Biochemist: The target is a DUF4843 domain-containing protein from Prevotellaceae.

Target sequence: MNIAKLRISMAFLFGCLIFSSCTTCNEYDYQPTIAALRQNTILLSLLDAKGQAYDYELLMQKKNFSVYGLQSKQGFSVRINADNSLGEKRLEFIAELPDEKDMTYNANRSHGEGYATTQLNIEGKTIDLRIDFVYGAAEDKDMLADSSIAIERIFYNGVEIKPRKTSYPQFLLTLQKDDKGDFHIVE

Starting minibinder: SVEIDLSKMDREQLFDFEMAFRAYLRRLRADPGATEAQIKEVIRRIKFTIRVYNEKLAEELGPQ

In silico complex, binder last:
Amino acid sequence: MNIAKLRISMAFLFGCLIFSSCTTCNEYDYQPTIAALRQNTILLSLLDAKGQAYDYELLMQKKNFSVYGLQSKQGFSVRINADNSLGEKRLEFIAELPDEKDMTYNANRSHGEGYATTQLNIEGKTIDLRIDFVYGAAEDKDMLADSSIAIERIFYNGVEIKPRKTSYPQFLLTLQKDDKGDFHIVE
Amino acid sequence: SVEIDLSKMDREQLFDFEMAFRAYLRRLRADPGATEAQIKEVIRRIKFTIRVYNEKLAEELGPQ
């Protein structure tokens, strides 16, 4: 890294007075926040029975795709990501993070594991993704600054995968519709 | 020095910026000439970058 970036004046942080809406920051206080770096974003590809990608704009317009966090009991926003390095549009959303009670840590809290369920509704079909997470932190100094939580595994309908990650930490998942109208994980 | 406005960065730029700060922090911790104040300042910048990233993530993909 270039040393010049570390000489950025504190005036840059004073520009955060534009963020003086700290009251809007209170919305984050209601969501579980386990780690400083949260790597829980999913890029989803949906394929029909013929292996063709869905028209995501139409799917969203007809309200045939939604994401719900079972722990927080909240619907999450969904974006159509068209600018990822994979060259195809995907549905982008966050996975529900585990509550603290669903985390298991080692003694010095440098490693932890947990799970949560993110529920999708696709064309009236409910899909419960059980997602396992791994937490890591440095054992020295300020553990919050060095902590992260990331998707480790996704389970659905008897299938377990370790999803591939982009260089910008978004996790890839593909679901394909079968002849009966049910969705299945495809690697 | 160059002033960088984090509020104008997208999530990918913020992630890259954070990774650069974390790499520099590792170098500072290995440098016998680094002071505690230098290390604390880099940690503060990492925490602030993470906060801005998380705010943008919640704005784009959070609960509605």

All structures and binding effects here are computed predictions, not experimental measurements.

What happens with the binder mutations E12I+A58L?

Structural biologist: E12, in helix 1, rests against target Y168, while A58, in helix 2, has no regular partner. The pair is predicted to be strongly deleterious, so the starting design remains the current lead. The mutant cannot be placed reliably, and neither mutation can be blamed alone.

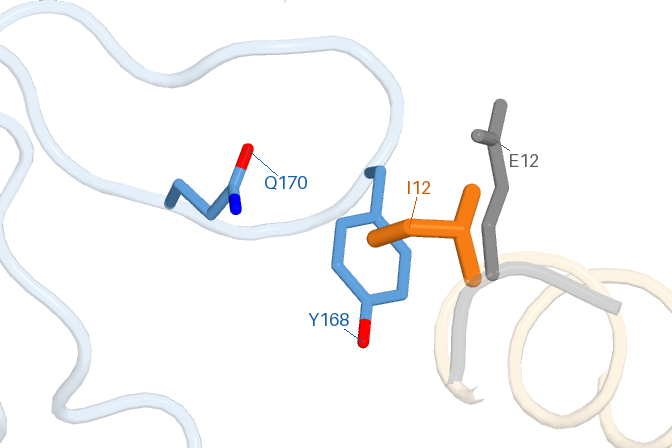
E12I overlaid on the earlier pose, with the old side chain gray, the new one orange, and target Y168 and Q170 blue. In every panel, a dashed line is a polar contact in that particular model; the text goes by what most predictions agree on, which may be fewer bonds.

Biochemist: What about E3N+R45I+P63N?

Structural biologist: Of these, only P63, in the binder's tail, steadily touches the target, at Q74 and F76. The predicted loss is large, and the mutant is dropped. No dependable binding mode emerges. Losing proline's rigidity may loosen the tail, but the other mutations could also be responsible.

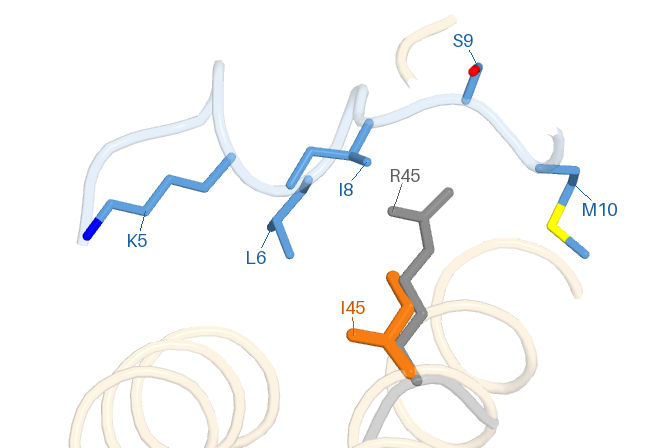
R45I overlaid on the earlier pose, near target I8, S9 and M10.

Biochemist: And R51Y?

Structural biologist: R51, in helix 2, makes no lasting target contact. The mutation is computed to be favorable, giving a new lead. The tyrosine meets target Y30, and the binder shifts, bringing its E18 and Y53 against target L37 and its Y24 against target F14. That added packing may outweigh a lost salt bridge between binder R29 and target D140.

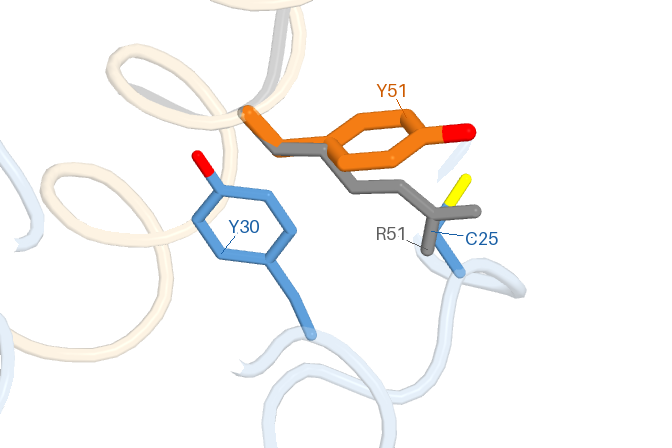
R51Y near target C25 and Y30, with the old binder overlaid on the new pose.

Biochemist: How does F21L+R45A compare with that lead?

Structural biologist: F21 in helix 1 and R45 in helix 2 both lean on target F19. The mutant is much less likely to bind, by the model, and is set aside. Its placement is too uncertain to show why.

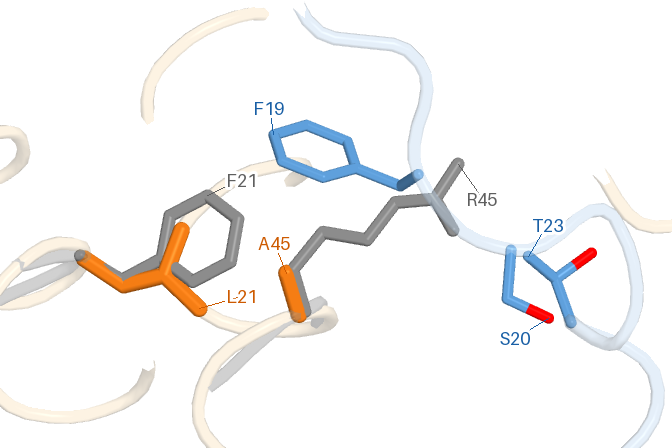
F21L+R45A overlaid on the earlier pose, near target F19, S20 and T23.

Biochemist: What does F21L do alone?

Structural biologist: It removes the same ring from beside target F19 and is predicted to be neutral, so the lead stands. Leucine finds no stable partner, suggesting that the contact is dispensable and that the previous loss comes from R45A or the combination.

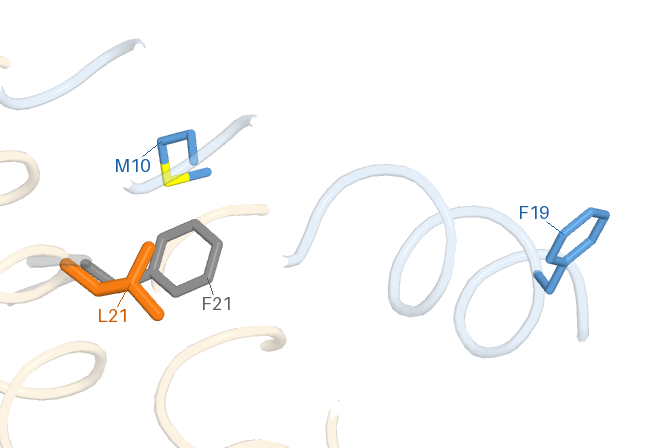
F21L beside target M10 and F19.

Biochemist: What about R22Q+L61P?

Structural biologist: Binder R22, in helix 1, forms a salt bridge with target D146 and a hydrogen bond to the A145 backbone. Binder L61, ending helix 2, bonds backbone to backbone with target S77 and nestles against R79, E92, F93 and I94. Replacing both is computed to be highly unfavorable, so neither mutation is kept. No convincing complex forms. Glutamine lacks the charge and proline the backbone NH, so either could disrupt an anchor.

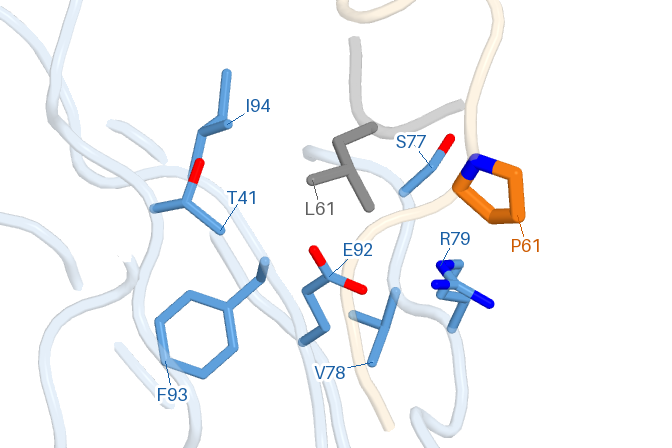
L61P overlaid on the earlier pose, among target S77, R79, E92, F93 and I94.

Biochemist: And R29L+E41F?

Structural biologist: R29, in helix 1, now lies against target M143, and E41, in helix 2, has no regular partner. This is a large predicted loss, leaving the lead unchanged. Two charged side chains become hydrophobic, but without a trustworthy placement the cause is unresolved.

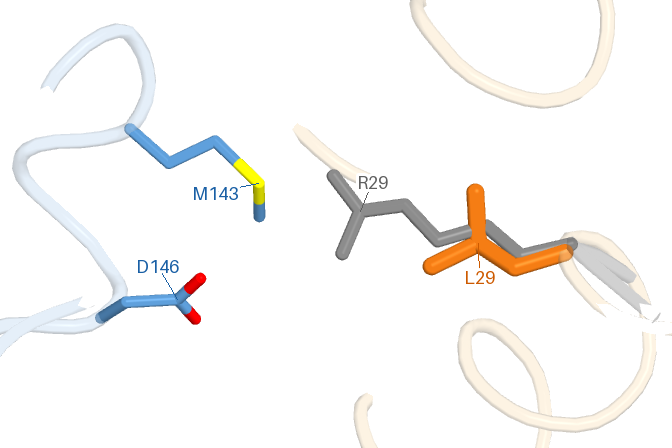
R29L overlaid on the earlier pose, near target M143 and D146.

Biochemist: How does E18I+Y24E fare?

Structural biologist: Both sit in helix 1, E18 against target L37 and Y24 against target F14. The mutant brings a large predicted gain and becomes the current lead. I18 keeps the L37 contact, while E24 only grazes target I8. As the binder shifts, its R22 gains hydrogen bonds to target S148 and the S147 backbone, and its I43 reaches target A145. Binder I50 leaves target A36, and binder E60 loses a salt bridge to target R79. Isoleucine plausibly suits a leucine neighbor better than a carboxylate does, though neither mutation is isolated.

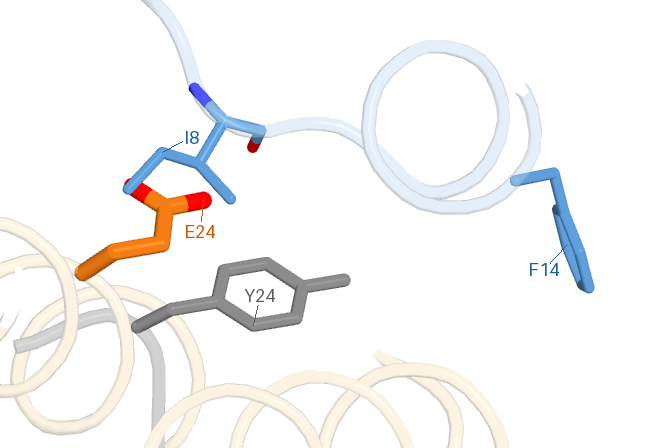
Y24E with target I8 and F14.

Biochemist: What does F21L do in this background?

Structural biologist: Here F21 has no persistent target contact. The prediction is neutral, and the lead keeps phenylalanine. The binder moves, but leucine is equally unengaged, which probably explains the result.

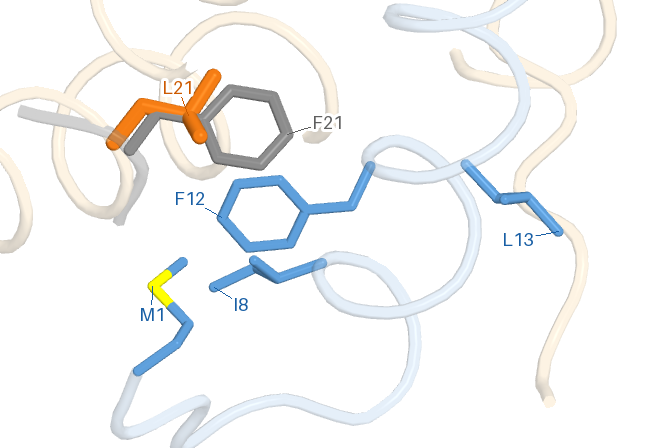
F21L near target I8, F12 and L13.

Biochemist: And the reversal, Y51R?

Structural biologist: Y51 now touches target Y28. The model finds binding about equally likely, so the lead holds. Arginine has no steady partner in the shifted complex, suggesting that tyrosine's earlier advantage depends on the background.

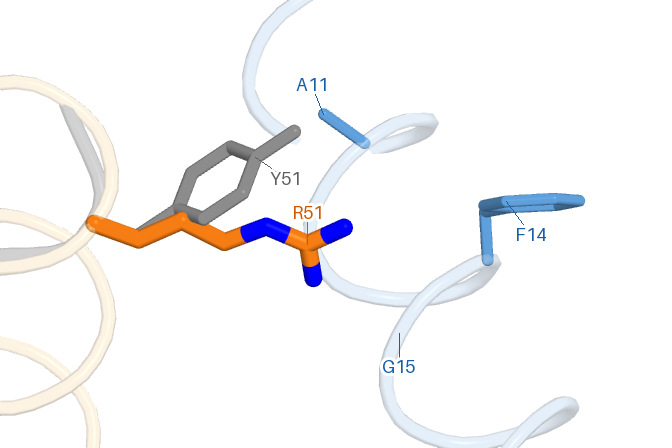
Y51R near target A11, F14 and G15, with the old binder overlaid on the new pose.

Biochemist: What about I43Y?

Structural biologist: I43, in helix 2, sits against target A145. The mutation is computed to be neutral and is not retained. With a shift in pose, tyrosine reaches target D142 as well as A145, so there seems to be room for a ring but little reward.

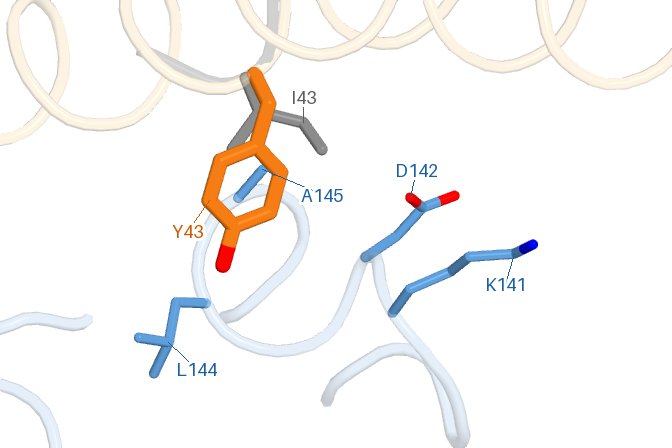
I43Y near target D142 and A145, with the old binder overlaid on the new pose.

Biochemist: And L61F?

Structural biologist: L61 occupies the patch formed by target R79, E92, F93 and I94. Neither gain nor loss is predicted, and leucine stays. Although the binder moves, phenylalanine preserves those contacts and the backbone bond to target S77, so either hydrophobic side chain apparently serves.

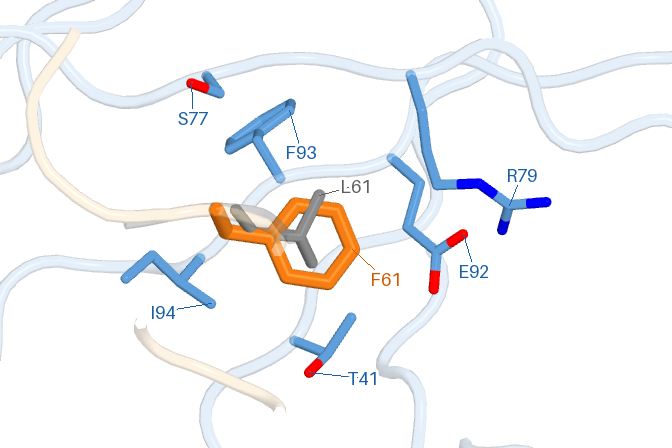
L61F among target S77, R79, E92, F93 and I94.

Biochemist: What comes of E24I+R45L?

Structural biologist: E24 brushes target I8, and R45 brushes target L13. The pair is predicted to be neutral and is not adopted. Both light contacts vanish as the pose changes, and binder V2 meets target M10. Arginine at 45 thus appears unnecessary, at least in this background.

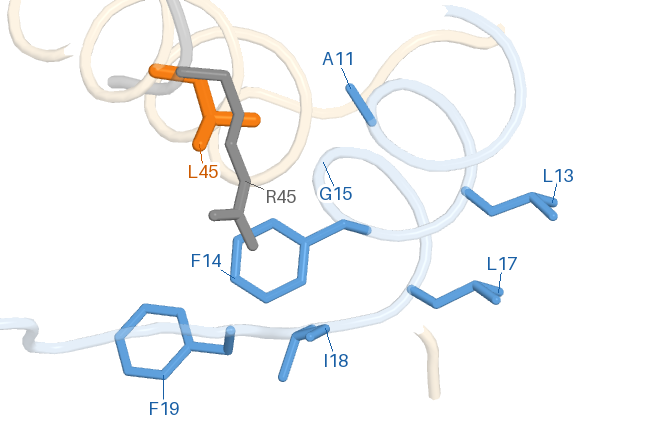
R45L near target L13, F14 and L17.

Biochemist: How about F21L+Y51R+Y53H?

Structural biologist: F21 has no regular partner, Y51 touches target Y28, and Y53, in helix 2, touches target L37. The combination is predicted to be beneficial, and all three mutations enter the current lead. H53 retains L37 while also contacting and hydrogen-bonding to target Y168. Binder L21 stays unengaged, and R51 skims target F12 and L13. In the adjusted pose, binder R11 gains contact with Y168 as binder D16 loses it. Since F21L and Y51R are each neutral alone, histidine's polar ring is the likeliest contributor, although a joint effect is possible.

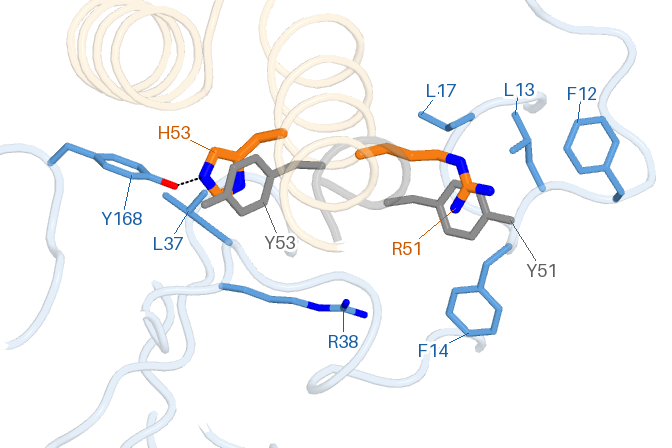
Y51R+Y53H with target F12, L13, L37 and Y168.

Biochemist: What does L25I+K40Y do?

Structural biologist: L25, in helix 1, just reaches target D146, and K40, in helix 2, has no stable contact. The computed effect is neutral, so the lead is unchanged. Neither replacement engages the target in the shifted pose, suggesting that both positions are peripheral.

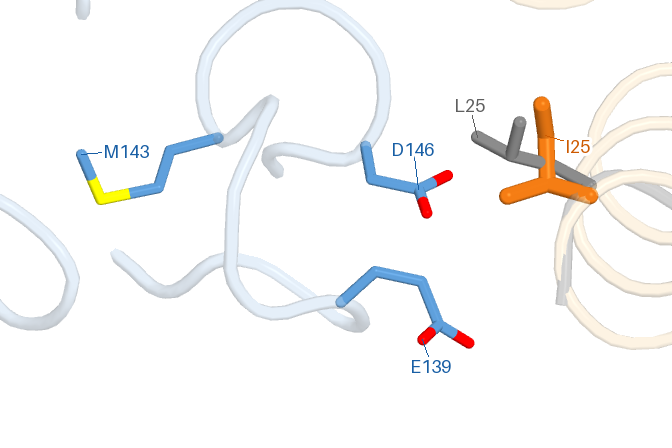
L25I near target E139, M143 and D146.

Biochemist: And M19F+I43F+K47V?

Structural biologist: M19, in helix 1, grazes target L37, while I43 and K47, in helix 2, meet target A145 and L144 respectively. By the model, this mutant is about as likely to bind as the lead, which stays. F19 remains marginal, F43 adds target D142, and V47 adds target A145. Elsewhere, binder R22 loses its bond to target S148, and binder R29 approaches the similarly charged target K141, perhaps offsetting the extra packing.

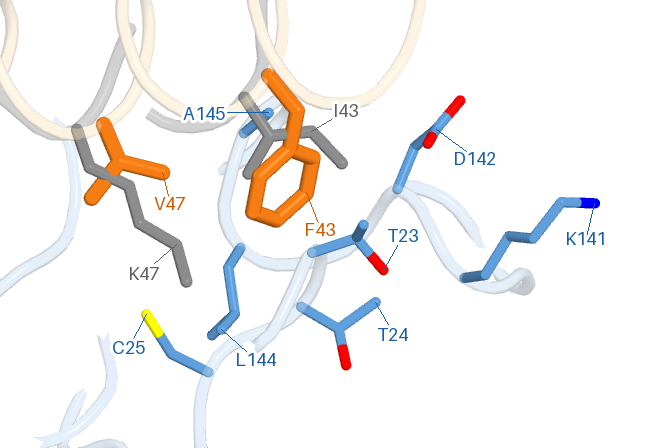
I43F+K47V with target K141, D142, L144 and A145.

Biochemist: What about L25I+K40L?

Structural biologist: Again, L25 lightly touches target D146 and K40 lacks a partner. The prediction is neutral, and neither mutation is carried forward. I25 only skims target D142 and L40 makes no lasting contact, so probably little new surface is buried.

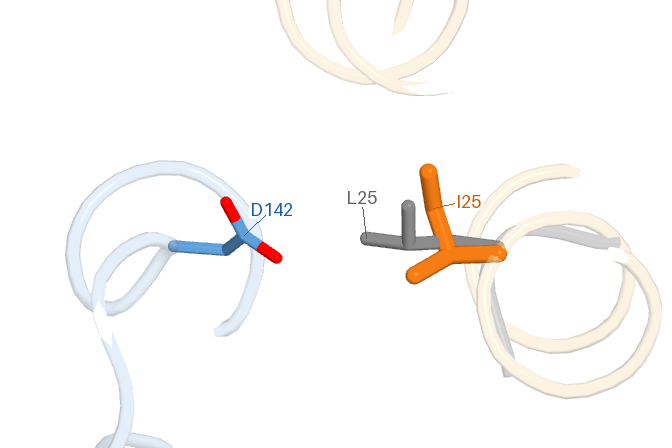
L25I near target D142, with the old binder overlaid on the new pose.

Biochemist: And I4Y+D5N?

Structural biologist: Both lie in the binder's opening loop, with no steady hold on the target in this lead. The pair is computed to be neutral and is left out. The replacements are just as unengaged, which likely explains it.

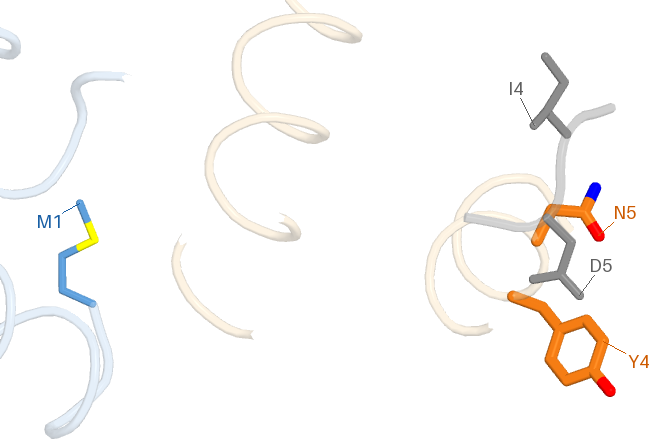
I4Y+D5N near target M1.

Biochemist: Which design ranks highest overall?

Structural biologist: The one carrying E18I+F21L+Y24E+Y53H, with position 51 back to arginine. By the model, it is far more likely to bind than the start, and its interface is predicted with confidence.

Its sequence is: SVEIDLSKMDREQLFDFIMALRAELRRLRADPGATEAQIKEVIRRIKFTIRVHNEKLAEELGPQ

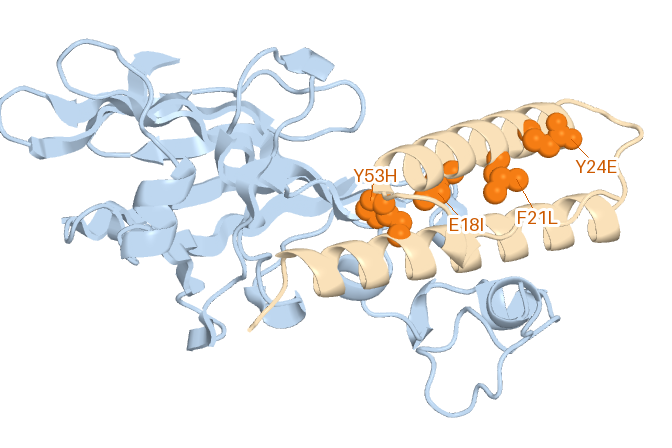
The final complex, with the target pale blue, the binder pale orange, and side chains that differ from the start as orange spheres.

Biochemist: What does this target want from a binder?

Structural biologist: The predictions favor nonpolar packing around target L37, supplied by binder F15, I18 and I50, with a ring at 53 that can also hydrogen-bond to target Y168. They favor keeping arginine at binder 22, donating hydrogen bonds to target A145, S147 and S148. Binder 61 suits leucine or phenylalanine against the target's E92 to I94 strand, with its backbone bonded to target S77. Binder R11 pairs with target E92, and binder N54 bonds to the backbone of target A36 and R38, though no mutant tests either.

Extra bulk at binder 4, 19, 40 or 43 brings no predicted gain. The combinations to avoid include those replacing binder E12, R22, R29, L61 or P63 with very different chemistry, and R45 calls for care. Each large predicted loss involves more than one mutation, however, so individual blame remains uncertain.